# A minibinder at the surface of a RAMA domain

## The binder and its target

The starting design was a 94-residue minibinder with a helix and four strands, and it could not be placed on its target with confidence. The target was a RAMA domain-containing protein from Actinomycetes, possibly represented by a single domain.

Target sequence: MPTLSINFDPVVIAHLLKASGDDTVHVTLSLSTGAQTSSSSPVTPHGPLAELMQADLIKAGTVLTFHQRRAKRSGRAVVTADGQLIVDGHASPFPSPSKAAEAVTGNVINGWTLWHVEGVGRTLDDLRRELDSRTSR

Starting binder sequence: DKKEKLKEEIKKEFEKNKDKLEEIFKKILKKSKIKNPIFDEDLFMGDKNKAVIVLRPKNYDEKGKKERPVNFLLFIELDKGIITLKAIEVYKDN

Structure prediction before any mutation:
Amino acid sequence: MPTLSINFDPVVIAHLLKASGDDTVHVTLSLSTGAQTSSSSPVTPHGPLAELMQADLIKAGTVLTFHQRRAKRSGRAVVTADGQLIVDGHASPFPSPSKAAEAVTGNVINGWTLWHVEGVGRTLDDLRRELDSRTSR
Amino acid sequence: DKKEKLKEEIKKEFEKNKDKLEEIFKKILKKSKIKNPIFDEDLFMGDKNKAVIVLRPKNYDEKGKKERPVNFLLFIELDKGIITLKAIEVYKDN
């Protein structure tokens, strides 16, 4: 059985070192058959999570969880810099909390009430209500 | 349960290389306000052979803080026992 190994291309390492700075930077590297392409650019979040991300109520790398005790279902997801969700164990990314919830539960379900911010216990809908209260003041 | 076993194998291989990876990432983080980070890794398995590793400061004090910061998202692909880094998202904490 082959052992696992990590492969870092020197071009990737050099690009990461150049991308460092004071601002949040999304560096995307694409490898194709025998060729490497890399780019570094600021990423603007889009989609339904964008407003929450722009208000700093969630961040890229925020982990979302849910646990449905009666259905014996649970899920974990992570928010990407462009506002999508990567769901553990599923073909990702997903463009919205509800699409991510559908992938995990197998049902059309409201992802805004399903997904909770890990460790904090607030739903995404709780965060939308907080955002609305900020703009109402 | 094969997915949980694969997760553990990926984590073991990442741990074997952790010192090398931390050296590289410390150079990147040196320009941020986070000094001498100790990484805590969390693994998200995607479809079949794809995964994301979340790297966070290990000694972050959760008691007085809202959400744990994230330093890196590593987008990896497993092919025939080789873990290849396909993309990195780098985040700098204020």
């Amino acid at each position: 059985m082959p052992t696992l190994s990590i492969n870092f291309d020197p071009v990737v390492i050099a690009h990461l070192l150049k991308a460092s700075g004071d601002d949040t930077v999304h560096v995307t590297l694409s490898l194709s058959t025998g060729a490497q392409t890399s780019s570094s650019s600021p990423v603007t979040p889009h989609g339904p999570l964008a407003e929450l991300m722009q208000a700093d109520l969630i961040k890229a790398g925020t982990v979302l969880t849910f646990h449905q005790r009666r259905a014996k279902r649970s899920g974990r997801a992570v928010v990407t810099a462009d506002g999508q969700l990567i769901v553990d164990g599923h073909a990702s990314p997903f463009p919205s909390p509800s699409k991510a919830a559908e992938a995990v539960t197998g049902n059309v379900i409201n992802g805004w009430t399903l997904w909770h911010v890990e460790g904090v216990g607030r739903t995404l809908d709780d965060l939308r209500r907080e955002l609305d209260s900020r703009t109402s003041r | 349960d094969k997915k949980e076993k694969l997760k553990e194998e990926i984590k073991k291989e990442f741990e074997k290389n952790k010192d090398k990876l931390e050296e590289i990432f410390k150079k990147i983080l040196k320009k941020s306000k986070i000094k001498n980070p100790i990484f805590d890794e969390d693994l998200f398995m995607g479809d079949k052979n794809k995964a994301v590793i979340v790297l966070r400061p290990k000694n972050y004090d959760e008691k007085g803080k809202k959400e744990r910061p994230v330093n890196f998202l590593l987008f990896i692909e497993l092919d025939k026992g080789i873990i290849t880094l396909k993309a990195i998202e780098v985040y700098k904490d204020n």

All structures and outcomes described here came from computation, and none from experiment. Each trial applied one or more swaps to the template, meaning the best design up to that point, and was compared with it.

## Binder loops and strands 1 and 4

Due to E41Y, a swap in a binder loop, the predicted interaction was reinforced in the first trial. Glu41 had no reliable placement to compare against, and Tyr41 made no consistent contact with the target, so the contacts did not explain the gain. The variant became the template.

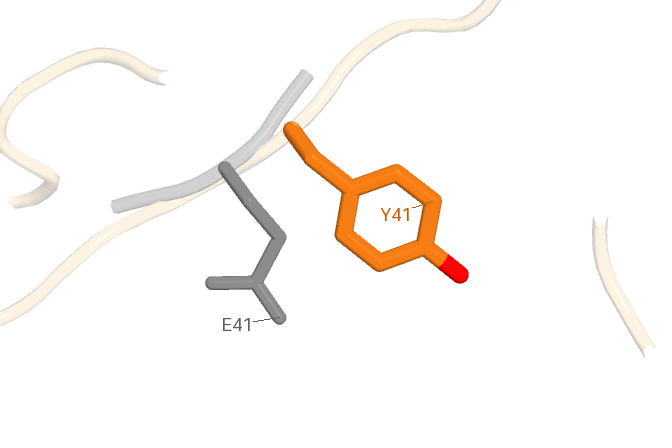
The E41Y site, with the old side chain in gray and the new in orange; target residues, otherwise blue, are too distant to appear. Throughout, dashed lines are the polar contacts of just the one model drawn; the discussion ignores those that don't recur across predictions.

In trial 2, the model indicated that D93K, in binder strand 4, strengthened the interface. Asp93 had lacked a steady partner, whereas Lys93 lay against target Asp56 and formed a salt bridge with it. Exchanging a negative charge for a positive one beside this carboxylate probably outweighed the contacts lost elsewhere, with target Gly21, His26 and Gly89. The swap was carried forward.

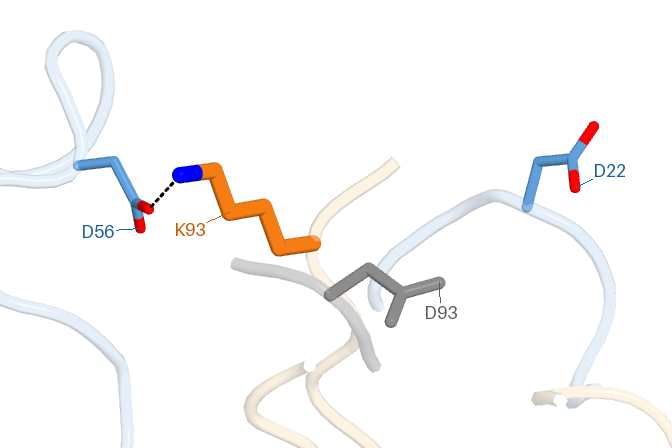
D93K beside target Asp22 and Asp56.

In the E89V variant of trial 3, predicted binding was far weaker than in the template. Glu89, in binder strand 4, had rested against target His26 and Ala81, hydrogen bonding to the former and to the backbone of the latter. Valine kept only the packing with His26. Its side chain cannot form hydrogen bonds, which plausibly explained the loss, although contacts also shifted elsewhere. The swap was dropped.

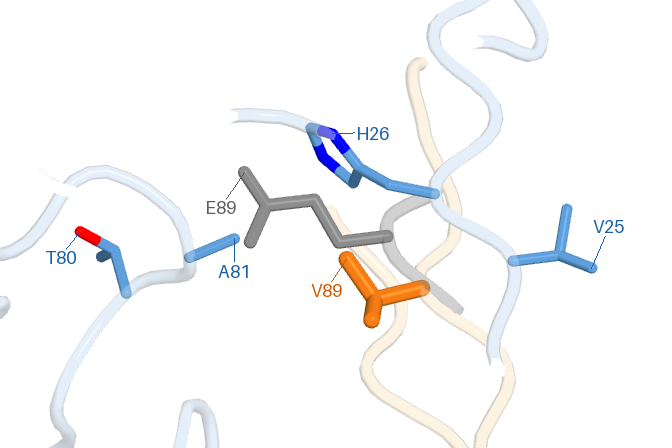
E89V with target Val25, His26, Thr80 and Ala81.

The F44K variant of trial 4 was predicted to bind far less tightly than the template. Phe44, in binder strand 1, had covered a target patch formed by Val63, Arg76, Ala77, Val78 and Asp88. With lysine, the binder had no dependable placement. A flexible, charged chain was presumably a poor substitute for an aromatic ring on this partly nonpolar surface, and Phe44 stayed.

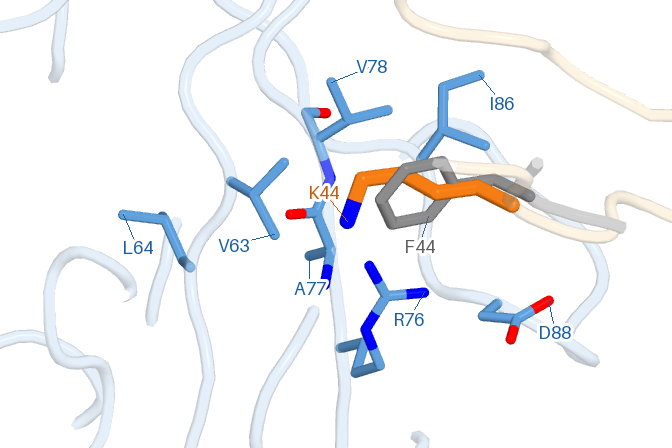
F44K laid onto the template's pose, near target Val63, Arg76, Ala77, Val78 and Asp88.

After G81P in trial 5, the binder showed a large loss in computed affinity. Its loop residue Gly81 had only grazed target Pro2, Thr3 and Leu4, and proline likewise brushed Thr3, Leu4 and Ser5. These light contacts did not explain the result, though the loop may have needed the backbone freedom of glycine. The template was unchanged.

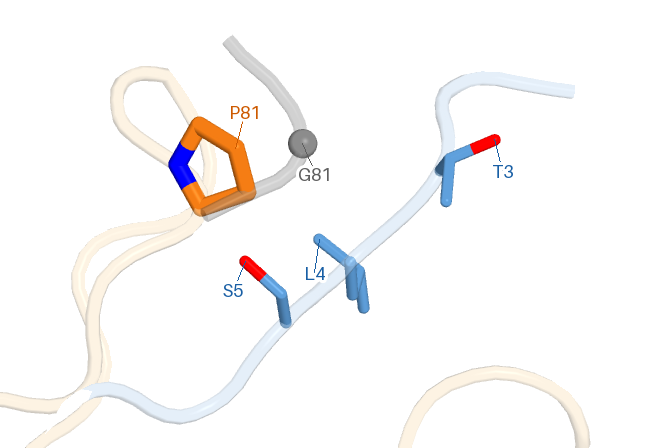
G81P near target Thr3, Leu4 and Ser5, with the old binder laid onto the new pose.

When the binder took on G81R, K86I and K92Q in trial 6, the predicted result was a severe loss of binding. In the template, Gly81 had skimmed the target's N-terminus. In binder strand 4, Lys86 had paired backbone to backbone with target Leu29, and Lys92 had hydrogen bonded to the backbone of target Ser20 and Gly21. The variant could not be positioned reliably, and no single swap could be blamed. None was kept.

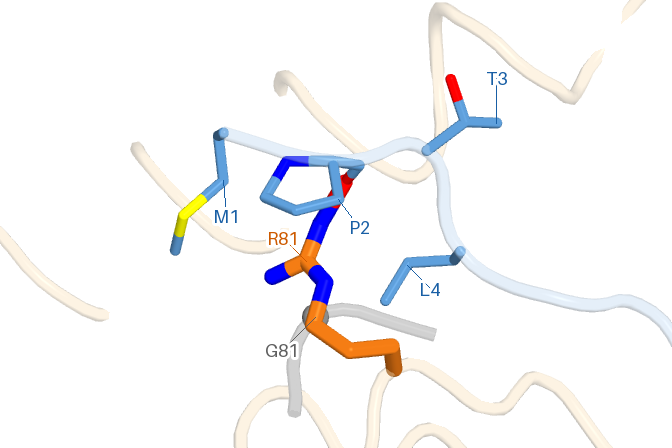
G81R beside target Met1, Pro2, Thr3 and Leu4.

Due to E89K, the modelled interaction was greatly undermined in trial 7. The binder, whose Glu89 had engaged target His26 and Ala81, no longer settled into a clear position. Lysine reverses the charge and, like valine, offers no side-chain hydrogen-bond acceptor, a possible common cause. Glu89 was retained.

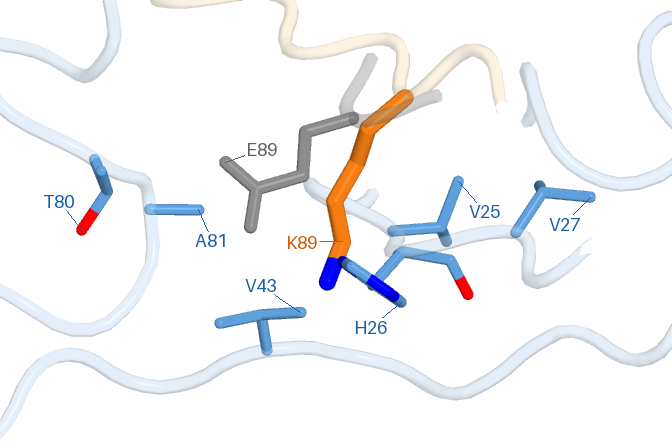
E89K laid onto the template's pose, with target residues including His26 and Ala81.

According to the model, D47R left the interface essentially intact in trial 8. Both aspartate and arginine, in binder strand 1, leaned on target Ala91, suggesting that charge mattered little here. A new contact between binder Ala87 and target His26 brought no evident advantage, and the swap was not adopted.

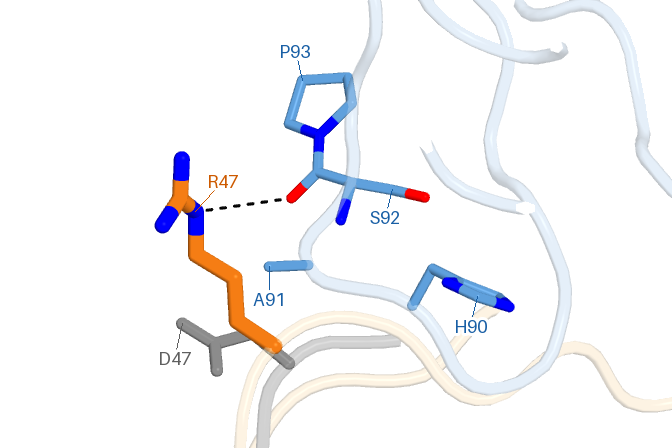
D47R with target His90, Ala91, Ser92 and Pro93.

In the F44N variant of trial 9, the computed association was much weaker than in the template, and the binder's position became uncertain. Asparagine is neutral, so charge alone could not account for both losses at this site. More likely, neither polar side chain could replace the ring's broad packing around target Val63, Ala77 and Val78. The swap was discarded.

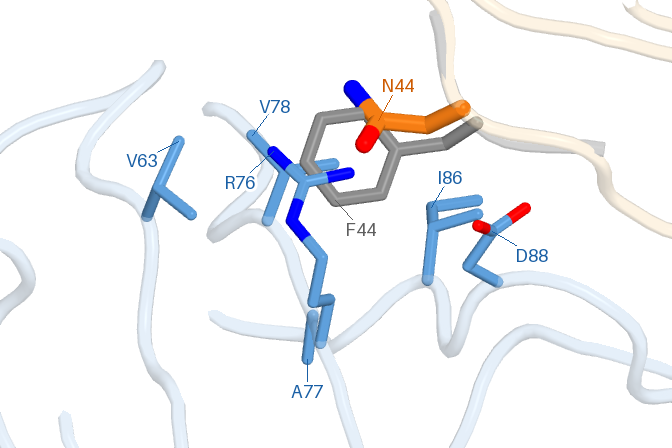
F44N laid onto the template's pose, facing target Val63, Arg76, Ala77, Val78, Ile86 and Asp88.

The E89Y variant of trial 10 was expected to bind far less tightly than the template, and it yielded no trustworthy arrangement of the complex. Tyrosine can hydrogen bond, but its bulky, neutral side chain apparently could not reproduce the fit of glutamate against target His26 and Ala81. Glu89 again remained.

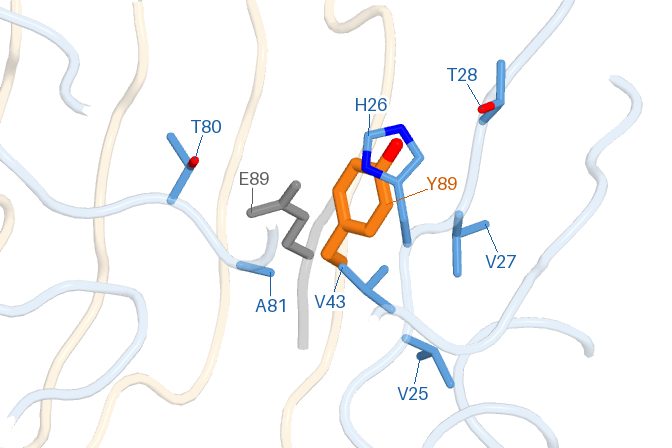
E89Y laid onto the template's pose, with target residues including His26, Thr28 and Ala81.

After M45F, A87G and K93D in trial 11, the binder showed a steep fall in predicted affinity. In strand 1, Phe45 preserved the backbone hydrogen bonds that Met45 had made to target Asp88 and Gly89. In strand 4, Ala87 had lightly touched target His26 through Leu29, while Gly87 grazed only Val27. Asp93 traded the salt bridge of Lys93 with target Asp56 for one with Lys59, and binder Asn71 lost its hydrogen bond to target Ala60. The effects could not be separated, and all three swaps were rejected.

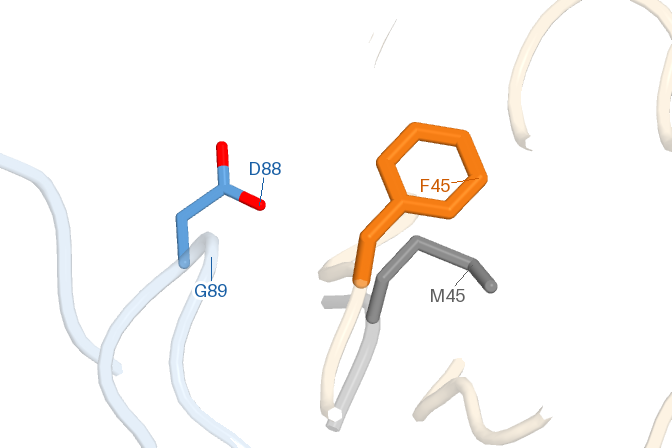
M45F beside target Asp88 and Gly89.

## The binder helix and the sheet around strand 3

With N71L in trial 12, the modelled result was a large loss of binding. Asn71, in binder strand 3, had touched target Gly61 and hydrogen bonded to the backbone of Ala60. Leucine kept the packing but could not supply the bond, suggesting that this stretch of target backbone favored a polar partner. Binder Glu89 also lost its packing against target Ala81, while binder Phe75 met target Ile86. Asn71 stayed.

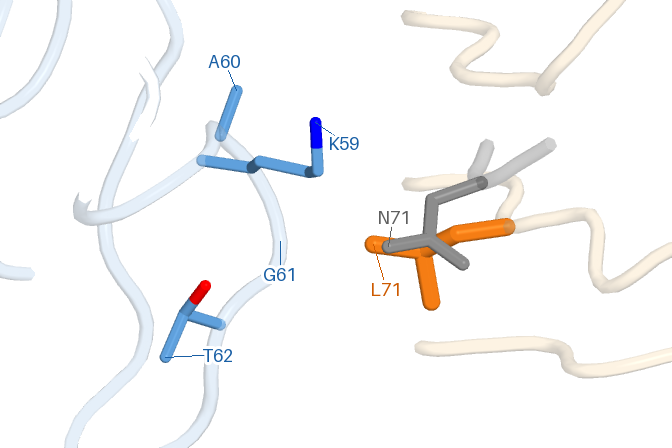
N71L with target Lys59, Ala60, Gly61 and Thr62.

Due to F14Y, S32Y and R56K together, the predicted interaction was reinforced in trial 13. In the binder helix, Tyr14 gave up the contact of Phe14 with target Ile6. Ser32 had had no stable partner, but the longer Tyr32 reached target Leu17 and Lys18 and hydrogen bonded to the Lys18 backbone. In a binder loop, Arg56 had only brushed target Gly61 and Val63, whereas Lys56 hydrogen bonded to the Gly61 backbone. Other helix contacts shifted, and binder Ile83 gained a backbone bond with target Thr3. The added packing and hydrogen bonds probably helped, but no swap could be credited alone. All three entered the template.

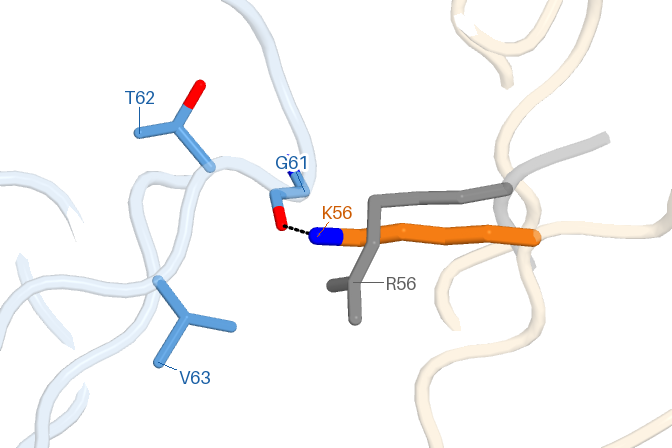
R56K beside target Gly61, Thr62 and Val63.

The model indicated that Y91I weakened the interface in trial 14. Tyr91, in binder strand 4, had lain against target Thr24, Lys59 and Ala60 and hydrogen bonded to Asp56. Isoleucine held only Thr24 and Ala60. Its shorter reach and missing hydroxyl were the likely causes, despite new packing elsewhere on target Pro2 and His26. Tyr91 was kept.

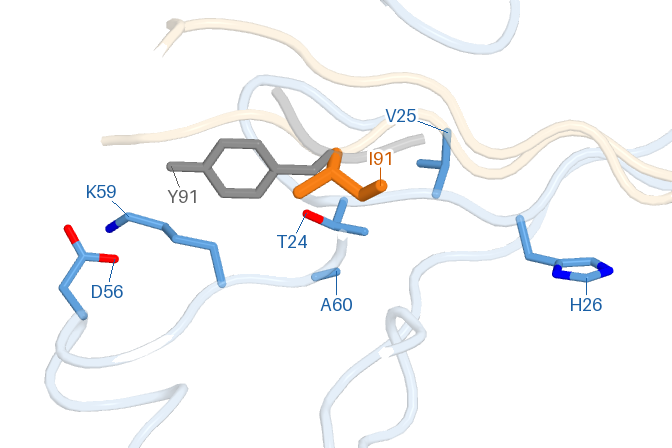
Y91I with target residues including Thr24, Asp56, Lys59 and Ala60.

In the L78F variant of trial 15, predicted binding was about as strong as in the template. Neither residue at this position in binder strand 3 contacted the target consistently, which probably explained the tolerance of a larger nonpolar group. The swap was not taken up.

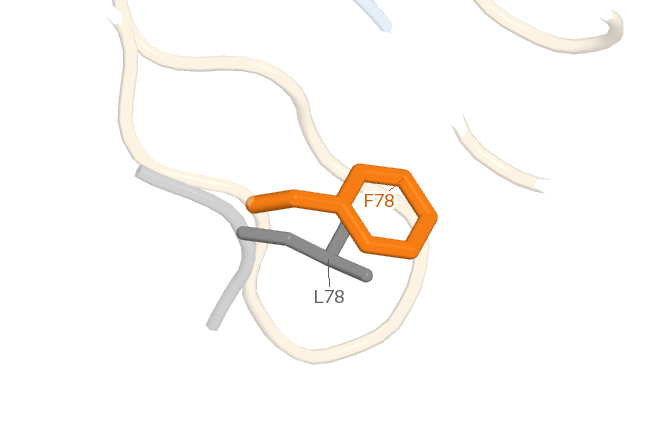
L78F, with no target residue near enough to be drawn.

The I82V variant of trial 16 was computed to bind about as tightly as the template. Ile82, in binder strand 4, had made glancing contact with target Pro2 and Thr3, and valine did so with Thr3 and Ser5. Shortening the side chain presumably sacrificed little packing. The template stood.

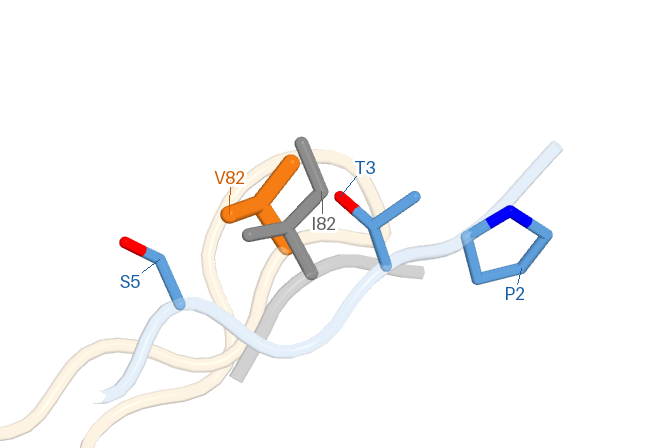
I82V beside target Pro2, Thr3 and Ser5.

## The interface as a whole

The best design arose in trial 13 and carried F14Y, S32Y, E41Y, R56K and D93K. It was predicted to bind far better than the starting design, with a confidently modelled interface.

Final binder sequence: DKKEKLKEEIKKEYEKNKDKLEEIFKKILKKYKIKNPIFDYDLFMGDKNKAVIVLKPKNYDEKGKKERPVNFLLFIELDKGIITLKAIEVYKKN

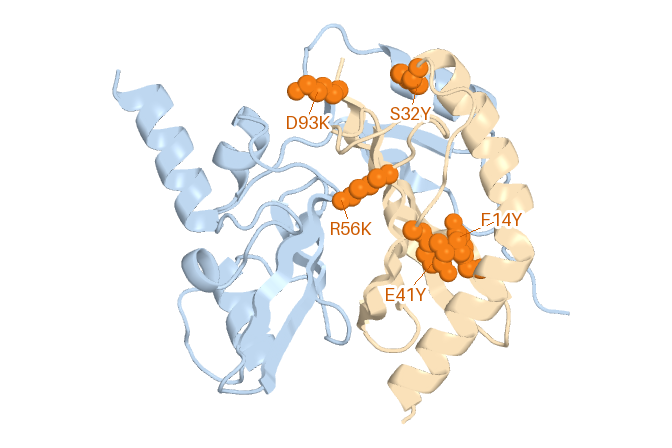
The final complex, with the target in pale blue, the binder in pale orange and side chains that differ from the start as orange spheres.

In this design, binder helix residues Leu21, Ile24, Ile28 and Tyr32 covered a largely nonpolar target surface including Ile6, Phe8, Pro10, Ile13 and Leu17. Backbone hydrogen bonds joined binder Ile83 to target Thr3 and Ser5, and binder Met45 to target Gly89. None of these binder positions was tested alone.

The predictions favored a binder with an aromatic ring at position 44 for the patch around target Val78, glutamate at 89 for the target Ala81 backbone, and asparagine at 71 for the target Ala60 backbone. Near target Asp56, they favored tyrosine at 91 and lysine at 93. They also supported binder Tyr41, for unclear reasons, and Tyr14, Tyr32 and Lys56 as a set, while positions 47, 78 and 82 tolerated the swaps tried. The changes to avoid were polar replacements of Phe44, proline at 81, and swaps that removed the side-chain hydrogen bonds of Asn71, Glu89 or Tyr91.